# A nanobody against an archaeal sigma 54 modulation protein

The surface this nanobody covers lies where a strand meets a helix in an archaeal sigma 54 modulation protein, also called S30EA ribosomal protein. It combines aliphatic and aromatic side chains with several charged ones. All structures and outcomes here are computed, coming from predicted complexes judged at their interface, and none is measured.

Target sequence: MEKTEQIQLKGIELLDEKEKKIADKLFDEYYTKIKRKIKNLTSLRIHIKEYNKEGKRKKYSINAETVSSGKIFKANSSDWNFAATIHDVFNKILTQAEHAYHTSDQH

Starting nanobody: QVQLVESGGGSVQAGGSLRLSCAASGRPLIPYNVAWFRQAPGKERENVAVILGIDGRTYYAESVKGRFTISRDNAKNTVYLQMNSLKPEDTAVYYCAAVGMLATGIRRPETYDYWGQGTQVTVSS

Numbering runs sequentially along each chain, without an antibody scheme. At the start, the binder's CDR1 lies against target E5, I7, D28 and Y31, and its CDR2 touches target L9. CDR3 covers target I7, L9, I12, K20, D24 and F27. Substitutions are always in the binder, and each variant is built on the incumbent, the best design so far.

## P28S + I106P

What happens when CDR1 loses a proline and CDR3 gains one? P28S + I106P is predicted to stabilize the complex and becomes the incumbent. Binder S28 touches target Y31 as the proline did, and position 106 has no lasting contact in either form. Binder L102 gains target F27, while binder P31 loses target D28. Proline restricts the backbone, so altered loop shape may be the reason.

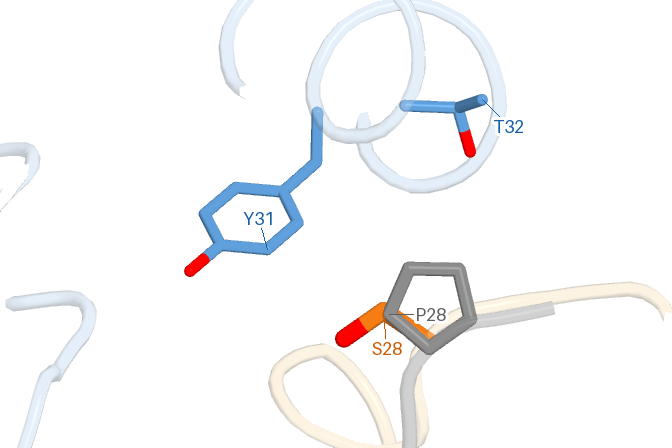
P28S beside target Y31 and T32, with the old side chain gray, the new one orange and target residues blue. Throughout, dashed lines are the polar contacts of just the one model drawn; the text counts only contacts that most of the models share.

## G53M + M101V

How does a larger CDR2 residue combine with a smaller one in CDR3? G53M + M101V scores far below the incumbent. No reliable binding arrangement emerges. Binder G53 only grazed target I7, but M101 covered target I7, L9 and F27, a hydrophobic patch that valine may be too short to reach.

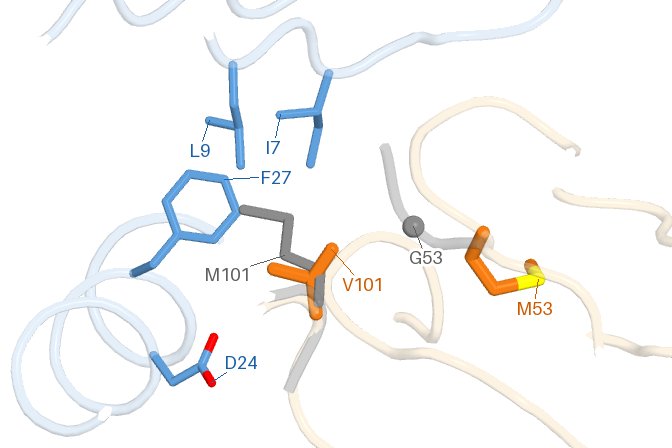
M101V and G53M with target I7, L9, D24 and F27.

## P31L + D55N + M101V

Does valine at 101 fare differently in other company? P31L + D55N + M101V scores above the incumbent and replaces it. Binder V101 keeps only the backbone hydrogen bond to target D24. However, binder L31 reaches target I7 and F27 as well as Y31, which the proline already touched, so leucine plausibly takes over part of methionine's job. In CDR2, N55 gives up the aspartate's faint contacts with target Q6 and I7.

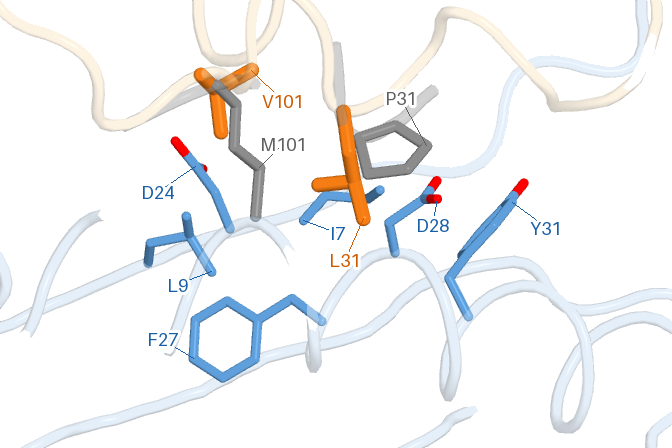
P31L and M101V with target I7, L9, D24, F27, D28 and Y31.

## S28P + L31P

What if both CDR1 prolines return? S28P + L31P is predicted to destabilize the complex greatly, and the incumbent stays. The binder can no longer be placed with confidence. Its S28 was marginal to the interface, whereas L31 covered target I7, F27 and Y31. Having neither L31 nor M101 may leave that patch poorly filled, as with G53M + M101V.

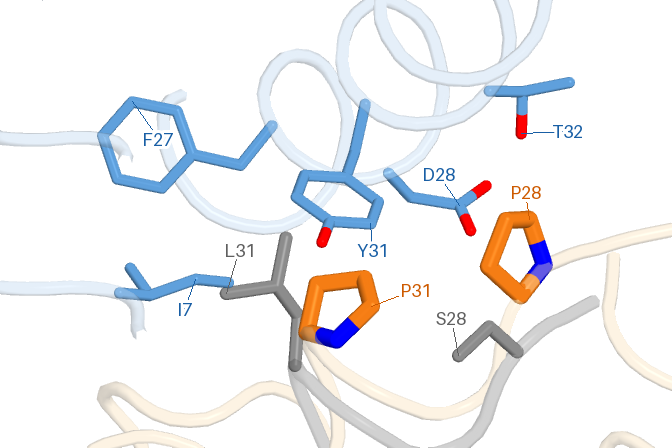
L31P and S28P with target I7, F27, D28, Y31 and T32.

## I30A + I54V

What comes of shortening two isoleucines? I30A + I54V scores well below the incumbent. In CDR1, A30 keeps target Y31 but loses E5 and I7, while V54 in CDR2 still touches target L9. Reduced cover of the target's strand is a likely cost, though the two substitutions are not separated.

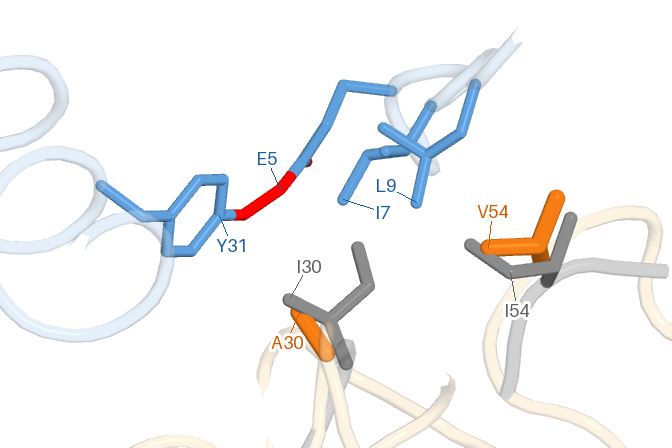
I30A and I54V with target E5, I7, L9 and Y31.

## I30L + Y32V + T104A

How does the design respond to an isoleucine swap and two fewer hydroxyls? I30L + Y32V + T104A is predicted to destabilize the complex sharply. Binder L30 loses target Y31. Valine and alanine cannot make the side-chain hydrogen bonds that binder Y32 gave target D28 and binder T104 gave target E17. Binder L102 also loses its backbone bond to target D24, and a new salt bridge there from binder R27 apparently cannot compensate.

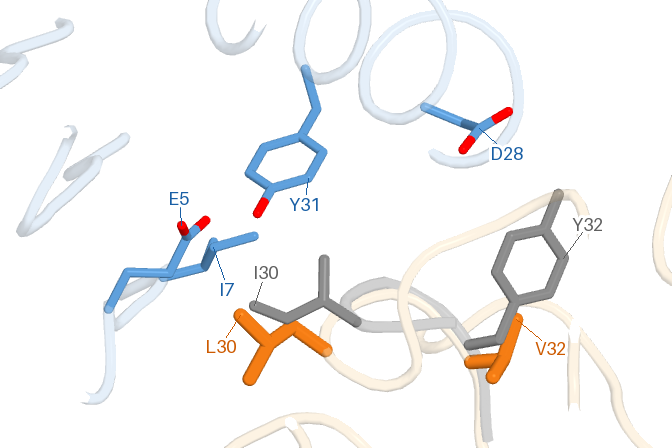
I30L and Y32V with target E5, I7, D28 and Y31.

## I54W + A103S

What do a large ring in CDR2 and a hydroxyl in CDR3 bring? I54W + A103S scores far below the incumbent. Binder I54 rested against target L9, but tryptophan only brushes target I7 and L9, suggesting that the flat ring fits poorly. Binder position 103 stays at the fringe of target D24.

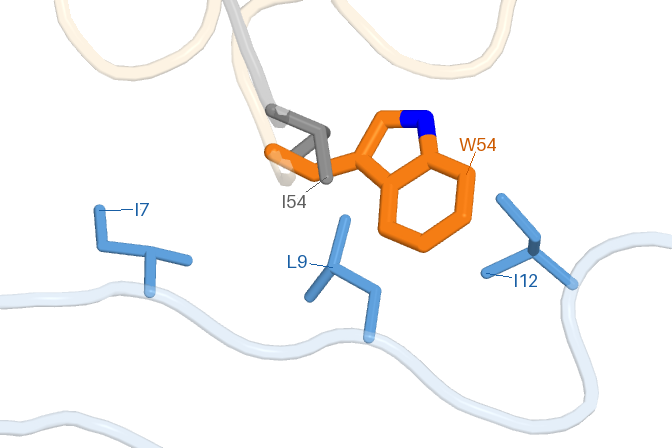
I54W with target I7, L9 and I12.

## N33T + V101L

What follows when position 101 grows and CDR1 changes too? N33T + V101L brings a large predicted destabilization. Binder L101 adds a contact with target L9 and keeps its backbone bond to D24, while position 33 stays off the target. Binder Y32 no longer rests against target D28, but other contacts appear, so the interface does not readily explain the drop.

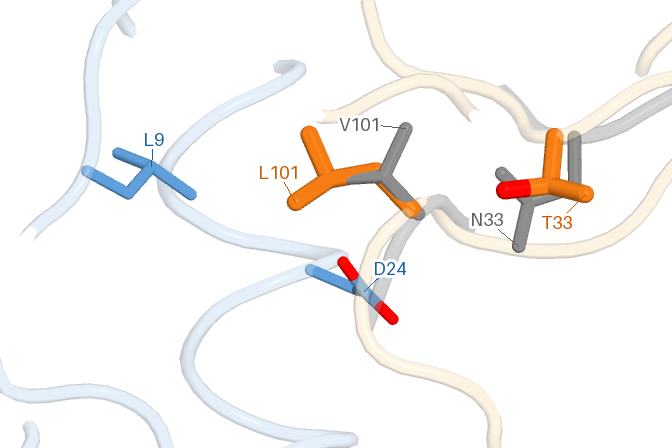
V101L and N33T with target L9 and D24.

## N33T + L52S + P106I

How much do residues without lasting target contacts matter? N33T + L52S + P106I, one substitution in each CDR, scores far below the incumbent. The prediction gives no dependable placement. With no direct contact to lose, these positions may act by supporting the loops.

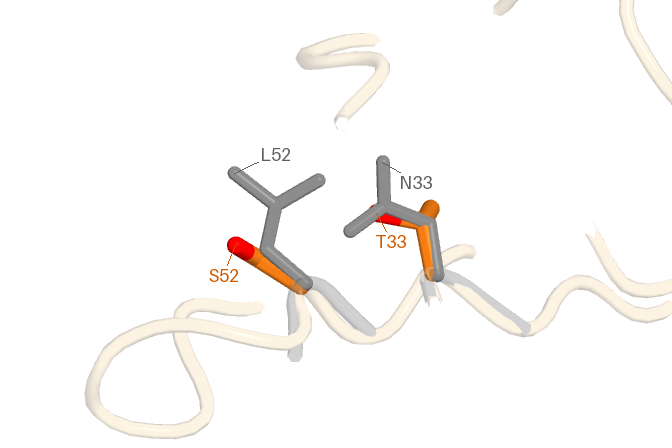
N33T and L52S, with the variant overlaid on the incumbent's pose and no target residue close enough to draw.

## L52R + G53M

What do two long side chains do in CDR2? L52R + G53M is predicted to stabilize the complex and is the new incumbent. Neither position holds the target before or after. Binder T104 gains a hydrogen bond to target K20 and binder I30 loses target E5, so the benefit is probably indirect. G53M, part of an earlier losing pair, is evidently tolerated in this setting.

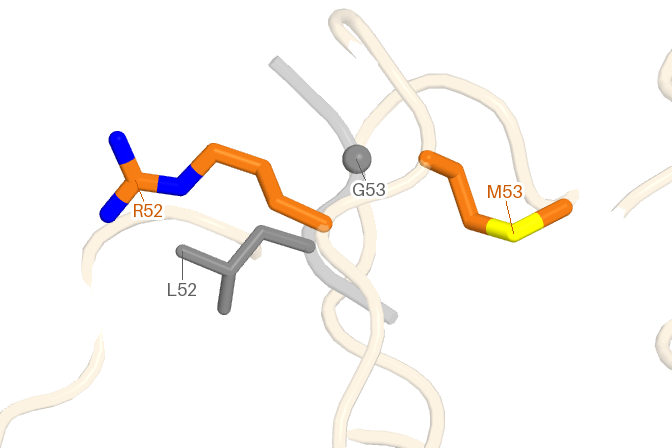
L52R and G53M, with no target residue close enough to draw.

## I30L + I54V + L102V

Are similar aliphatic side chains interchangeable? I30L + I54V + L102V scores far below the incumbent. Binder L30 adds target T4 and E5, V102 keeps all of leucine's partners, and V54 retains target I7 but loses L9. That single loss hardly accounts for the outcome, and closeness of fit may matter more than the number of neighbors.

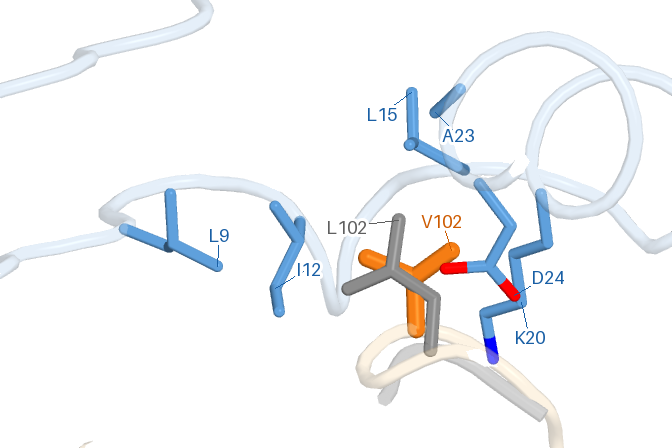
L102V with target L9, I12, L15, K20, A23 and D24.

## R27V + G100S

What happens when CDR1 loses a charge and CDR3 loses a glycine? R27V + G100S is predicted to destabilize the complex severely. No trustworthy arrangement is found. Valine cannot replace binder R27's salt bridge to target D28, and serine may crowd the loop where binder G100 skimmed target D24.

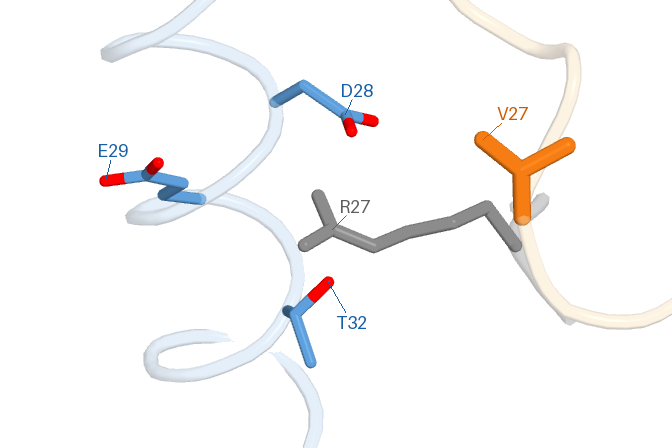
R27V with target D28, E29 and T32, the variant overlaid on the incumbent's pose.

## Y32H + T104K

Can other polar residues stand in for the hydroxyl-bearing pair? Y32H + T104K scores below the incumbent. The shorter binder H32 only grazes target D28, losing tyrosine's hydrogen bond. Binder K104 touches target E17 but lacks threonine's bonds to E17 and K20. A hydroxyl can both donate and accept, which may suit those oppositely charged neighbors.

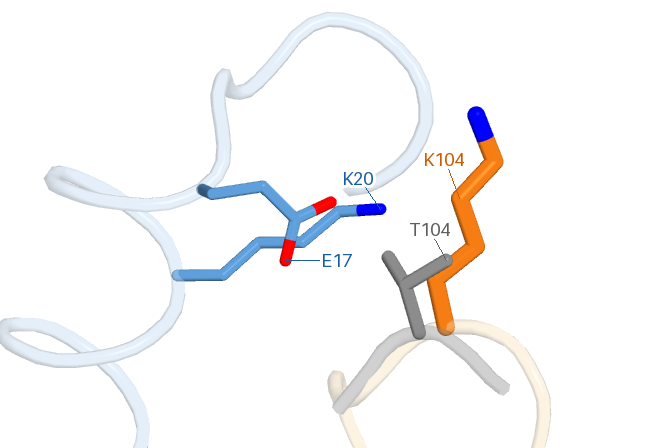
T104K with target E17 and K20.

## G56S + A103R

What does an arginine do near the acidic helix, paired with a CDR2 serine? G56S + A103R is predicted to destabilize the complex. Binder R103 only brushes target E17, K21 and D24, forming no salt bridge. Position 56 remains off the target, and the binder's framework N74 loses target T4. The added charge seems to find no firm partner.

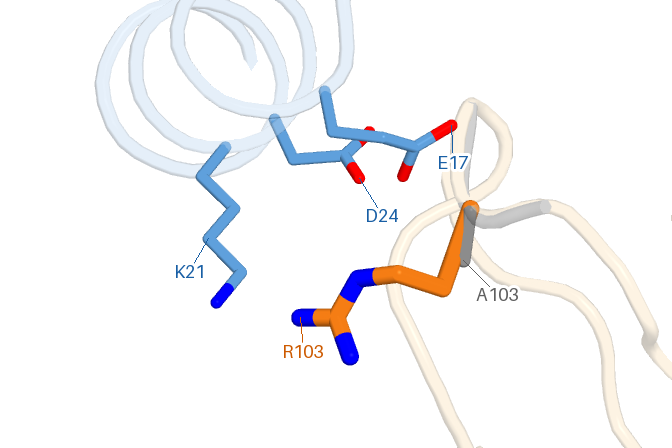
A103R with target E17, K21 and D24.

## Y32H + L102F

How does phenylalanine at 102 fare alongside histidine at 32? Y32H + L102F scores far below the incumbent. Binder F102 keeps leucine's contacts with target I12, K20, A23 and D24 and adds L9, L15 and F27, while binder H32 again loses the bond to target D28. The ring may crowd its site, but its effect is not isolated.

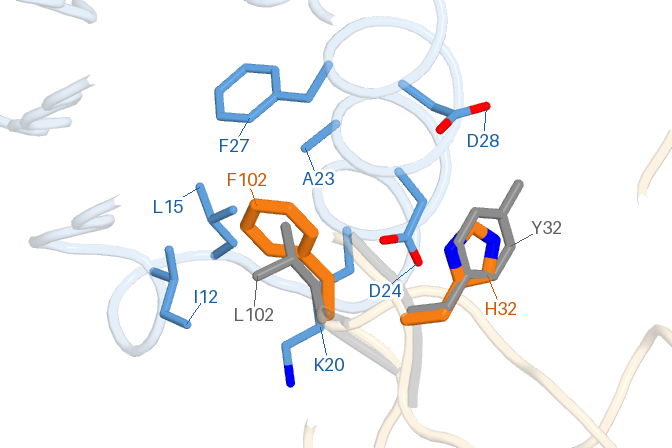
L102F and Y32H with target I12, L15, K20, A23, D24, F27 and D28.

## R27Y + L31V

What about an aromatic residue and a shorter aliphatic one in CDR1? R27Y + L31V is predicted to destabilize the complex greatly. The binder's position becomes uncertain. Tyrosine lacks the charge for the salt bridge to target D28, and valine may fall short of leucine's reach across target I7, F27 and Y31.

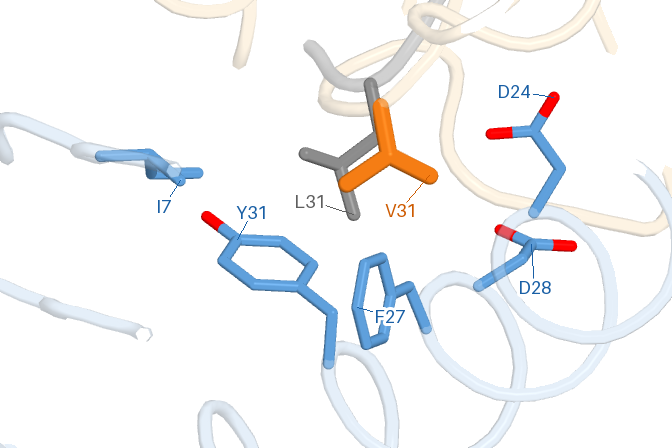
L31V with target I7, D24, F27, D28 and Y31.

## I30L + Y32L + G100I

How do two leucines and an isoleucine serve at these loop positions? I30L + Y32L + G100I scores far below the incumbent. Here too, the prediction settles on no reliable complex. Binder L32 cannot offer target D28 a side-chain hydrogen bond, L30 reshapes the residue facing target I7 and Y31, and I100 adds bulk near target D24. Any of these could contribute.

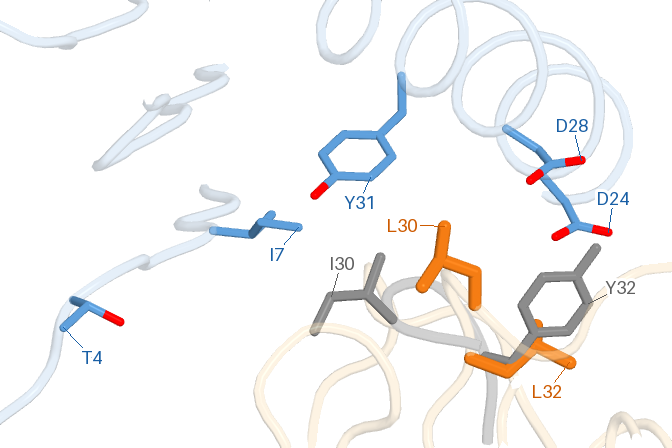
I30L and Y32L with target T4, I7, D24, D28 and Y31.

## The resulting design

The best design carries P28S + P31L + L52R + G53M + D55N + M101V + I106P. It scores far above the start, and its interface is predicted with confidence.

Final nanobody: QVQLVESGGGSVQAGGSLRLSCAASGRSLILYNVAWFRQAPGKERENVAVIRMINGRTYYAESVKGRFTISRDNAKNTVYLQMNSLKPEDTAVYYCAAVGVLATGPRRPETYDYWGQGTQVTVSS

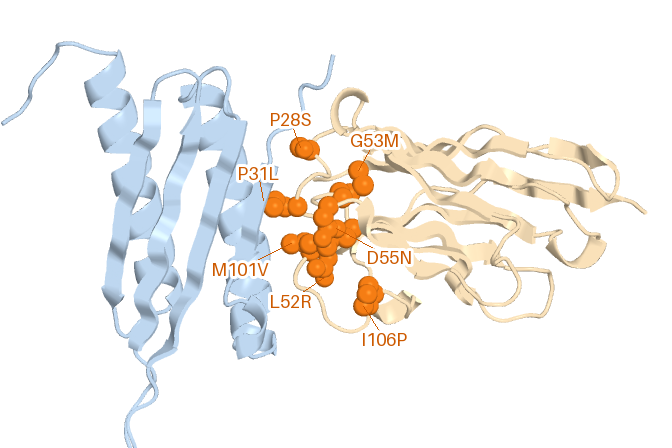
The whole final complex, with the target pale blue, the binder pale orange and side chains that differ from the start as orange spheres.

## What this target wants from a binder

The predictions favor well-fitted aliphatic side chains over the target's hydrophobic patch. Binder I30 and L31 cover target I7 and Y31, with L31 also reaching F27. Binder I54 covers target I7 and L9, and binder L102 sits among target I12, K20, A23 and D24.

Along the helix, they favor specific polar partners. Target D28 takes a salt bridge from binder R27 and a hydrogen bond from binder Y32. Target E17 and K20 bond to the small, hydroxyl-bearing binder T104, and target D24 bonds to the backbone of binder residues 101 and 102.

They argue against removing those polar partners, resizing or reshaping the aliphatic residues at binder 30, 54 and 102, replacing binder G100, or shortening 101 without leucine at 31. Because every variant combines substitutions, these preferences are inferences. Extra contacts alone do not ensure a better prediction, and residues off the interface can still shift it.